# Fitting an antibody to a CoA-binding protein

A surface that mixes charged side chains with prolines, valines and exposed backbone poses two chemical problems at once. A binder must cover the nonpolar groups closely, and it must offer partners to any polar groups it takes out of water. Such a site, made of loops and helices on a CoA-binding protein from Actinomycetota, was the target of this antibody Fv.

Target sequence: MESLKDKNKTIALVGASNDPTKYGNKILLNLKSKGFNVVPINNKEEEIDGSPSYRSVTDIKDCPSIINFVVPPNIGIEITKDLVEKGYDNFWYQPGAESEEISNYLKEQGKNYIDDQCIMVVAK

Starting Fv: VH: QVQLVQSGAEVKKPGASVKVSCKASGYDFTIYNINWVRQATGQGLEWMGWMDPLSGKTGYAQKFQGRVTMTRNTSISTAYMELSSLRSEDTAVYYCARDMYALPGETSAGLDVWGQGTTVTVSS VL: QSVLTQPPSVSAAPGQKVTISCSGSSSLLGRNDVYWYQQLPGTAPKLLIYSNNKRPSGIPDRFSGSKSGTSATLGITGLQTGDEADYYCGTSEYSGTWYEVFGGGTKLTVL

Computed backbone of the complex, before any changes:
């Protein structure tokens, strides 16, 4: 993905977590260790791994080049619909966060998405 | 094939240190955490700690804090556990194990791949 | 507390069903999923059940898991002599830091 070539671009991580047993924690730490600009999105935490956490993608100042989802699909679909209505693009669903409902909706809306790859494997 | 292969058996005297190695193959070593678990003869499993191979971050069980050090060398996909100030009670089989992430909708992960174990005998 | 309690042993005849219990506090099992390990004599543990009731690839469906409240159960049907092993439940706990918690283990004897 073109966006992963520029580490100054913002990756919004929806479902970032302080819990080290969670995928959202590992993704955050992995991408940060590789020098990516990762902004954690979590509506229950003010800080995740020393970074300010935002309640919504809409609260961050920079338009993210990638919106990476690591939440259950039943939660992700509602967030996805809200962000699509607000003009966001470039959605990426981690293993366990994807669903046919989400992909069908994004196809109907003409949005760019990835739902068959782990960002930690692709990002260098 | 995903595999963890550990170094061979060790015989140590009280007060010495032991360093056990755990070589990973068949997957990207930096994506999954490595846990260390020991088992004394006829006893249950005792968790010692975890280590993130990418960042080097660790979390140790309180019982071992100050005596255990978990490290890695990512260029050879190898994790290490060093236990110092050995006592006869440290005689056990020491295992490394790969942490399986809790995916979205799951709250706990398990240890999905285990090394074969390294017997450490502490005797005078 | 951070304790998972299992019976020390269970036994049953070949072909029968057995269950192995695992209990803990509401802060532990009430909040966290359970996993189960099988340890055959002289070998490393093997993941048998994760996420309360899911089986890794290669684990036959005669192994099953469930969790209700503060109690979890491993079920084994169609018992075979090769199922004779130690079985451990486990979970993760976060209390200022993260760590794994194992039950004391249950020895299954197939008579």
């Amino acid at each position: 993905m073109e966006s992963l070539k520029d580490k100054n671009k913002t990756i919004a991580l929806v479902g970032a977590s302080n819990d080290p047993t969670k995928y959202g924690n590992k993704i955050l730490l992995n991408l940060k260790s590789k020098g990516f600009n990762v902004v954690p999105i979590n509506n229950k935490e003010e800080e995740i791994d020393g970074s300010p956490s935002y309640r919504s993608v809409t609260d961050i100042k920079d338009c993210p080049s990638i919106i990476n989802f690591v939440v259950p699909p039943n939660i992700g679909i509602e967030i996805t619909k809200d962000l699509v209505e607000k003009g966001y693009d470039n959605f990426w669903y981690q293993p366990g966060a994807e669903s046919e409902e989400i992909s069908n909706y994004l196809k109907e809306q003409g949005k760019n998405y990835i739902d068959d790859q782990c960002i930690m494997v692709v990002a260098k | 094939q995903v595999q963890l292969v550990q170094s061979g058996a060790e015989v140590k005297k009280p007060g010495a240190s032991v360093k056990v190695s755990c070589k990973a193959s068949g997957y990207d070593f930096t994506i999954y955490n490595i846990n260390w678990v020991r088992q004394a003869t006829g006893q249950g499993l005792e968790w010692m700690g975890w280590m993130d191979p990418l960042s080097g971050k660790t979390g140790y069980a309180q019982k071992f804090q100050g005596r255990v050090t978990m490290t890695r060398n990512t260029s050879i996909s190898t994790a290490y556990m060093e236990l110092s100030s050995l006592r006869s009670e440290d005689t056990a089989v020491y295992y490394c194990a790969r942490d399986m992430y809790a995916l979205p909708g799951e709250t706990s992960a398990g240890l999905d791949v285990w090394g074969q174990g390294t017997t450490v005998t502490v005797s005078s | 507390q951070s304790v998972l309690t299992q019976p020390p042993s269970v036994s049953a005849a070949p072909g029968q069903k057995v269950t192995i219990s695992c209990s803990g506090s509401s802060s532990l099992l009430g909040r966290n999923d359970v996993y189960w390990y099988q340890q055959l004599p002289g070998t490393a543990p093997k993941l048998l059940i994760y996420s309360n009731n899911k089986r890794p690839s290669g684990i036959p469906d005669r192994f099953s898991g469930s969790k209700s409240g503060t109690s979890a159960t491993l079920g084994i049907t169609g018992l075979q002599t090769g199922d004779e092993a130690d079985y451990y439940c486990g979970t993760s706990e976060y209390s200022g830091t993260w760590y794994e918690v194992f039950g004391g283990g249950t020895k299954l004897t197939v008579l």

All structures and binding effects described here were predicted by computation, and none was measured. HC and LC mark the antibody's heavy and light chains, each numbered sequentially, and residues without either label belong to the target.

## 1. LC W98Y

Once LC W98Y was in the sequence, predicted affinity was higher. The starting Fv could not be placed reliably on the target, whereas LC Tyr98, in CDR-L3, now rested against Pro20 and Thr21. The smaller aromatic ring may have fitted this loop more easily. This design became the running best.

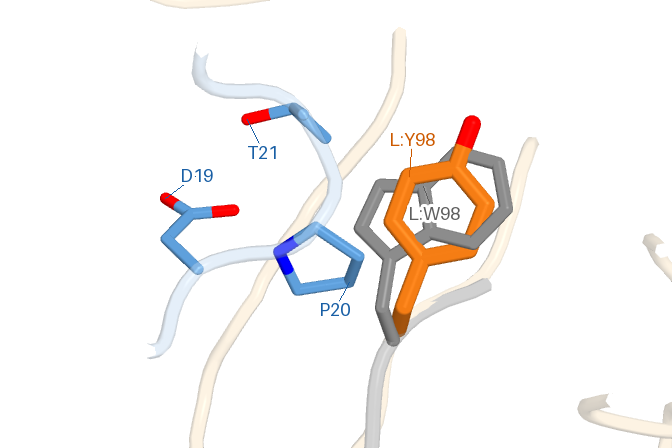
LC W98Y, with the old side chain gray, the new one orange, and target Asp19, Pro20 and Thr21 blue. These views use one predicted model apiece and draw its polar contacts as dashes; the text goes by what most predictions agree on, which may be fewer bonds.

## 2. HC G105R

For HC G105R, the predicted outcome was a large loss of affinity. HC Gly105, in CDR-H3, had only grazed Pro72, and with arginine the complex became uncertain. The loop may have needed glycine's small size or backbone freedom.

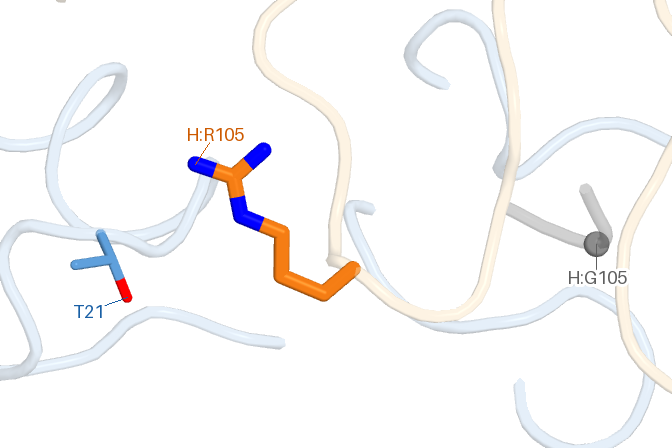
HC G105R with target Thr21.

## 3. HC T107H

HC T107H likely made the Fv a far looser binder than the running best. HC Thr107, in CDR-H3, had brushed Thr21 and Lys22, and histidine left no dependable binding mode. Such light contacts did not explain the loss, though the ring might have crowded the loop.

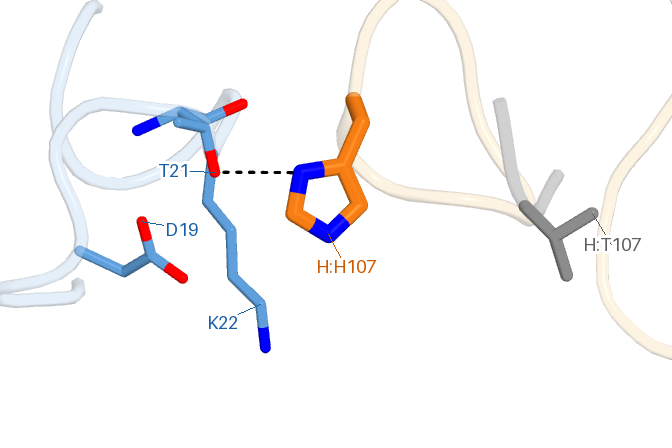
HC T107H with target Asp19, Thr21 and Lys22.

## 4. HC L54F and HC T107P

With HC L54F and HC T107P, predicted affinity was severely compromised. HC Leu54, in CDR-H2, had lain against the helix at Asn30 and Ser33, while HC Thr107 had skimmed Thr21 and Lys22. The variant lacked a clear placement. Either phenylalanine's bulk or proline's backbone constraint could have been responsible.

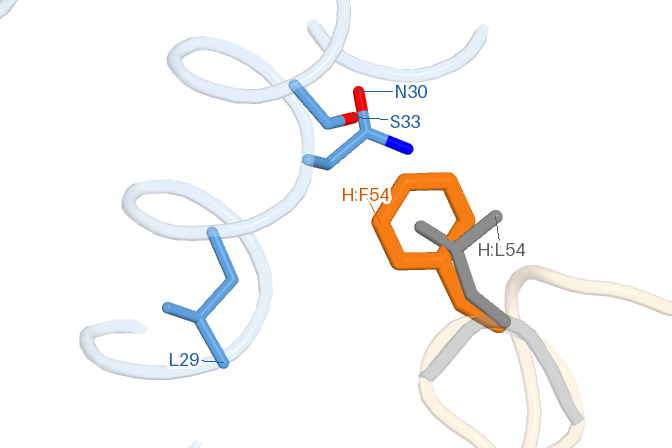
HC L54F with target Leu29, Asn30 and Ser33.

## 5. LC Y94L

For the LC Y94L variant, computed binding strength shrank sharply. LC Tyr94, in CDR-L3, had covered Asn18, Asp19 and Pro20 and hydrogen-bonded to the Asn18 backbone. Leucine's side chain cannot make that bond, and no reliable complex emerged, suggesting that this position needed a polar tip.

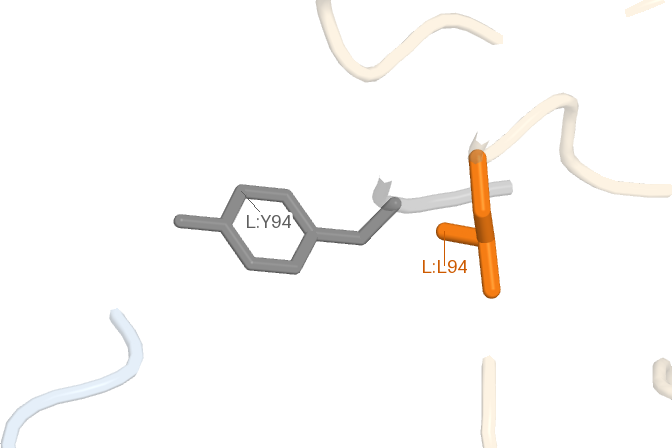
LC Y94L, with no target residue near enough to draw.

## 6. HC E106Q and LC Y94R

If HC E106Q and LC Y94R were made, binding would probably be compromised. The backbone of HC Glu106, in CDR-H3, had hydrogen-bonded to Lys22, but glutamine held no lasting contact. LC Arg94 only just reached Thr21, giving up tyrosine's hold on the loop.

Elsewhere, HC Asp28 gained a salt bridge with Lys34, HC Leu54 met Leu29 and HC Leu103 met Pro95, while HC Asn33 lost its hydrogen bond to Lys26 and HC Tyr101 left Met120. Neither substitution could be blamed alone.

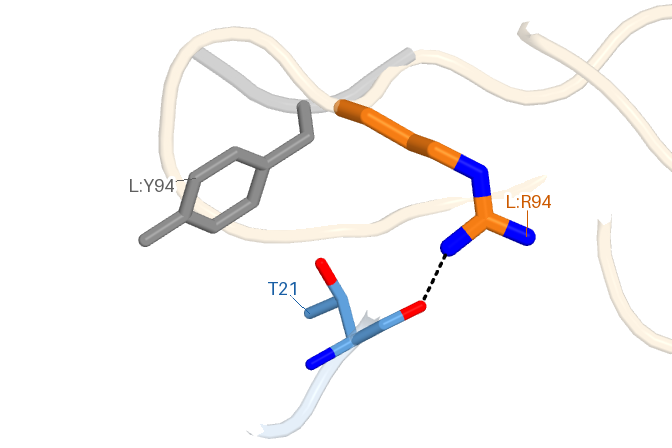
LC Y94R with target Thr21.

## 7. HC P104A and LC Y94G

Once HC P104A and LC Y94G were in place, predicted affinity was far lower. HC Pro104, in CDR-H3, had nestled among Val70, Val71, Pro72, Gly96 and Ala97, a largely nonpolar patch suited to its ring. Alanine offered less surface and rigidity, and glycine removed the LC side chain that had held Asn18 through Pro20. Either might explain why the Fv found no definite position.

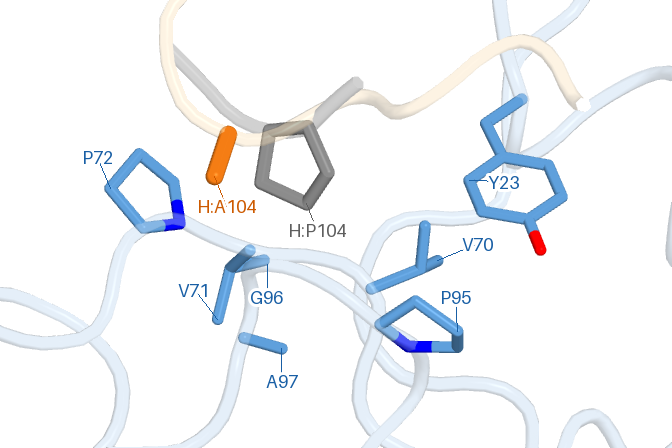
HC P104A with target Tyr23, Val70, Val71, Pro72, Pro95, Gly96 and Ala97.

## 8. HC Y101I and LC Y94R

For HC Y101I with LC Y94R, the prediction was a gain of affinity. In CDR-H3, HC Tyr101 had contacted Tyr23, Lys26 and Met120, of which isoleucine kept only Tyr23. LC Arg94 traded tyrosine's contacts for a salt bridge with Asp19 and a hydrogen bond to Thr21. HC Leu54 exchanged Ser33 for Leu29, and HC Leu103 settled onto Pro95 and Gly96.

The same arginine had formed no salt bridge in design 6, so its behavior apparently depended on the accompanying substitution. Both substitutions entered the running best.

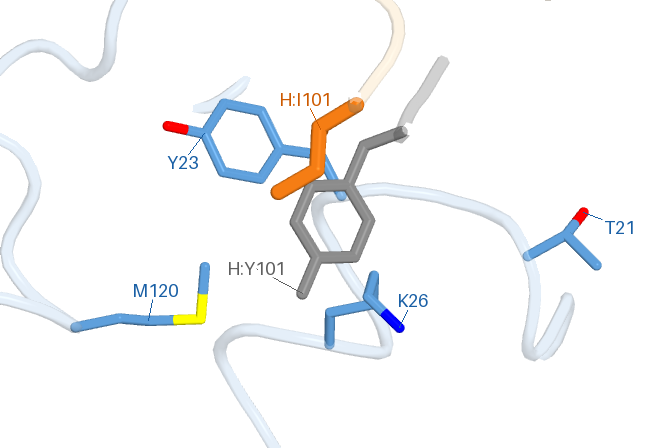
HC Y101I with target Thr21, Tyr23, Lys26 and Met120.

## 9. HC I31L and LC N53S

HC I31L and LC N53S likely made a looser binder. HC Ile31, in CDR-H1, had leaned on Met120 and hydrogen-bonded through its backbone to Lys26. Leucine made only glancing contact with Lys26, Asn30, Met120 and Val121, while HC Leu54 lost Leu29 and HC Leu103 lost Gly96. LC position 53, in CDR-L2, had no persistent contact in either form. Altered branching at HC position 31 was therefore the likelier cause, though it was not tested alone.

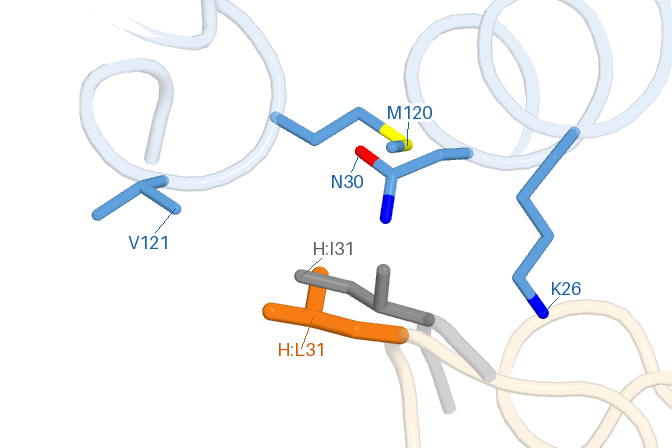
HC I31L with target Lys26, Asn30, Met120 and Val121.

## 10. HC A102L and HC L103V

With HC A102L and HC L103V, both in CDR-H3, modelled affinity was compromised. HC Ala102 had grazed Tyr23, and the larger leucine added only a faint contact with Thr21. HC Val103 lay against Tyr23, whereas leucine had reached Pro95 and Gly96. HC Leu54 also lost Asn30. Moving bulk along the loop may have spoiled its fit.

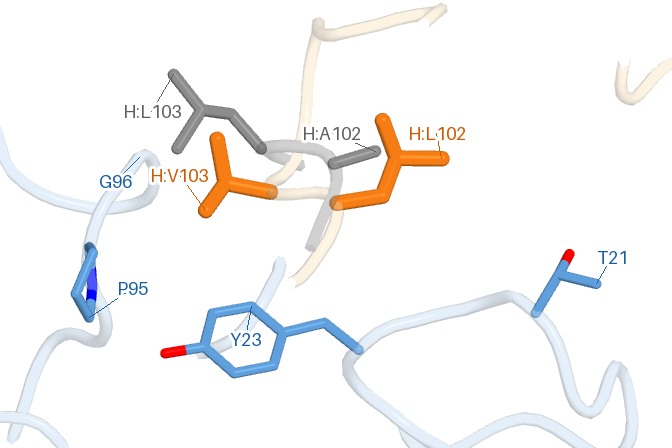
HC A102L and HC L103V with target Thr21, Tyr23, Pro95 and Gly96.

## 11. HC L54D

For the HC L54D variant, predicted binding strength fell steeply. Leucine had packed against Leu29 and Asn30, and aspartate gave no trustworthy complex. A short, charged side chain was probably a poor replacement for hydrocarbon on this helix face.

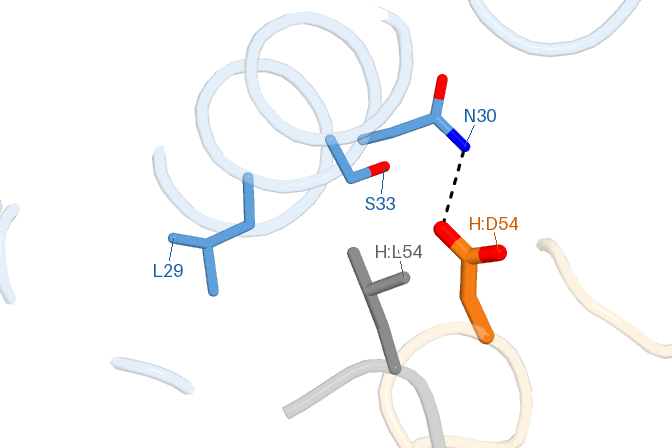
HC L54D with target Leu29, Asn30 and Ser33.

## 12. LC R94K

If LC R94K were made, binding would probably be improved. Lysine kept arginine's salt bridge with Asp19 and hydrogen bond to Thr21, and also packed against Asp19. New hydrogen bonds joined HC Asn33 to the Pro20 backbone and the HC Ala102 backbone to that of Thr21. HC Leu54 regained Ser33, although HC Leu103 lost Gly96. Lysine's smaller charged group may have let the loops sit closer. This design became the running best.

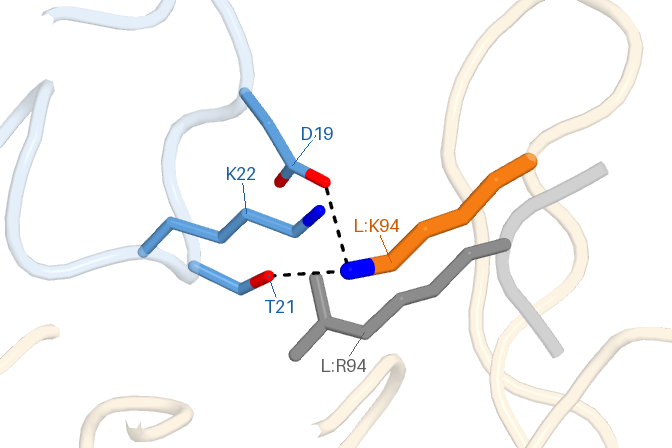
LC R94K with target Asp19, Thr21 and Lys22.

## 13. HC A102G and HC L103D

Once HC A102G and HC L103D were introduced, expected affinity was much lower. HC Ala102 had bonded to Thr21 and rested on Lys22, while HC Leu103 had contacted Tyr23 and Pro95. The new interface could not be defined. Glycine may have loosened the loop, or aspartate may have been costly to bury beside those rings.

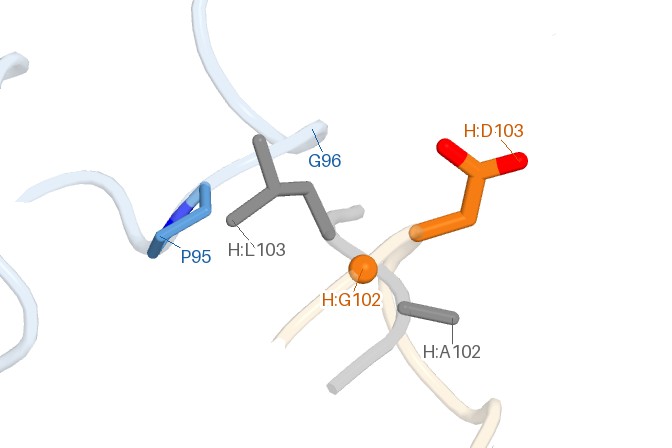
HC A102G and HC L103D with target Pro95 and Gly96.

## 14. HC I101V

For HC I101V, the predicted outcome was a large loss of affinity. In the running best, isoleucine contacted Lys22, Tyr23 and Lys26, and valine did likewise. HC Ala102 gained a backbone-to-backbone hydrogen bond with Tyr23, while HC Leu103 lost Pro95. These shifts hardly explained so large an effect, though the missing carbon may have supported the loop's shape.

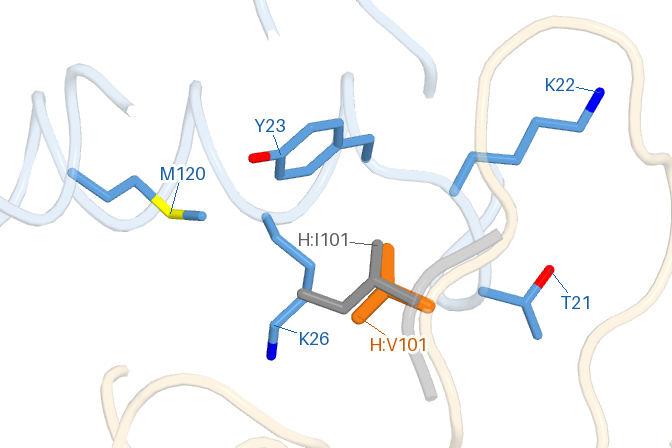
HC I101V with target Thr21, Lys22, Tyr23, Lys26 and Met120.

## 15. HC G105L

HC G105L likely made a far looser binder. Glycine had lightly touched Pro72, and leucine left the Fv's placement unresolved. Since arginine had fared similarly, space or backbone geometry probably mattered more than charge.

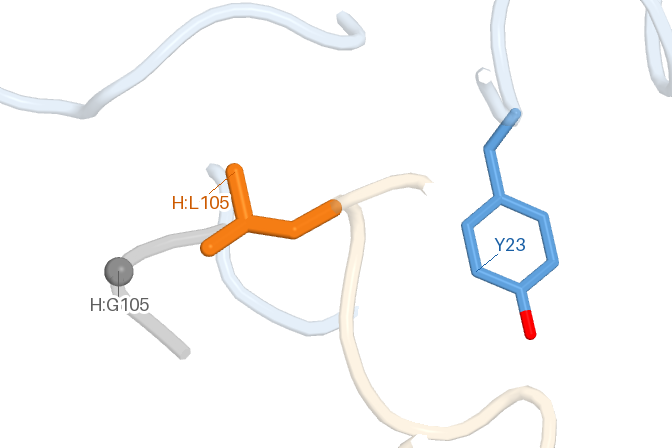
HC G105L with target Tyr23.

## What the predictions favored

Design 12 was the best overall, with far better predicted binding than the start. It carried HC Y101I, LC Y94K and LC W98Y.

Final Fv: VH: QVQLVQSGAEVKKPGASVKVSCKASGYDFTIYNINWVRQATGQGLEWMGWMDPLSGKTGYAQKFQGRVTMTRNTSISTAYMELSSLRSEDTAVYYCARDMIALPGETSAGLDVWGQGTTVTVSS VL: QSVLTQPPSVSAAPGQKVTISCSGSSSLLGRNDVYWYQQLPGTAPKLLIYSNNKRPSGIPDRFSGSKSGTSATLGITGLQTGDEADYYCGTSEKSGTYYEVFGGGTKLTVL

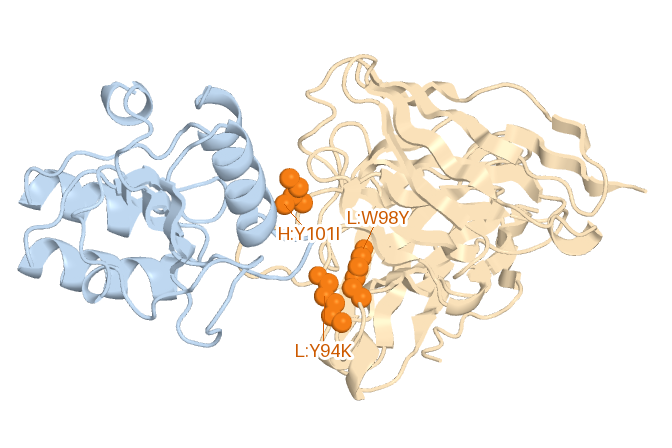
The final complex, with the target pale blue, the Fv pale orange and side chains that differ from the start as orange spheres.

Along the target loop from Asp19 to Lys22, the predictions favored lysine at LC position 94 for Asp19, with the aromatic LC Tyr98 and HC Trp50 covering Thr21 and Pro20, respectively. HC Asn33 and HC Ala102 hydrogen-bonded to that loop's backbone. Other charges also had partners: HC Lys57 paired with Asp49, and HC Asp52 with Lys26, which also bonded to HC Asn33 and the HC Ile31 backbone.

For packing, they favored closely sized nonpolar side chains: HC Ile101 against Lys22, Tyr23 and Lys26, HC Leu103 against Tyr23 and Pro95, HC Pro104 in the patch around Val70, and HC Leu54 along Leu29, Asn30 and Ser33.

Single substitutions argued against large residues at HC position 105, histidine at HC 107, valine at HC 101, aspartate at HC 54 and leucine at LC 94. Changes at HC 31, 102, 103, 104 and 106 were disfavored only in pairs, so their individual costs remained uncertain.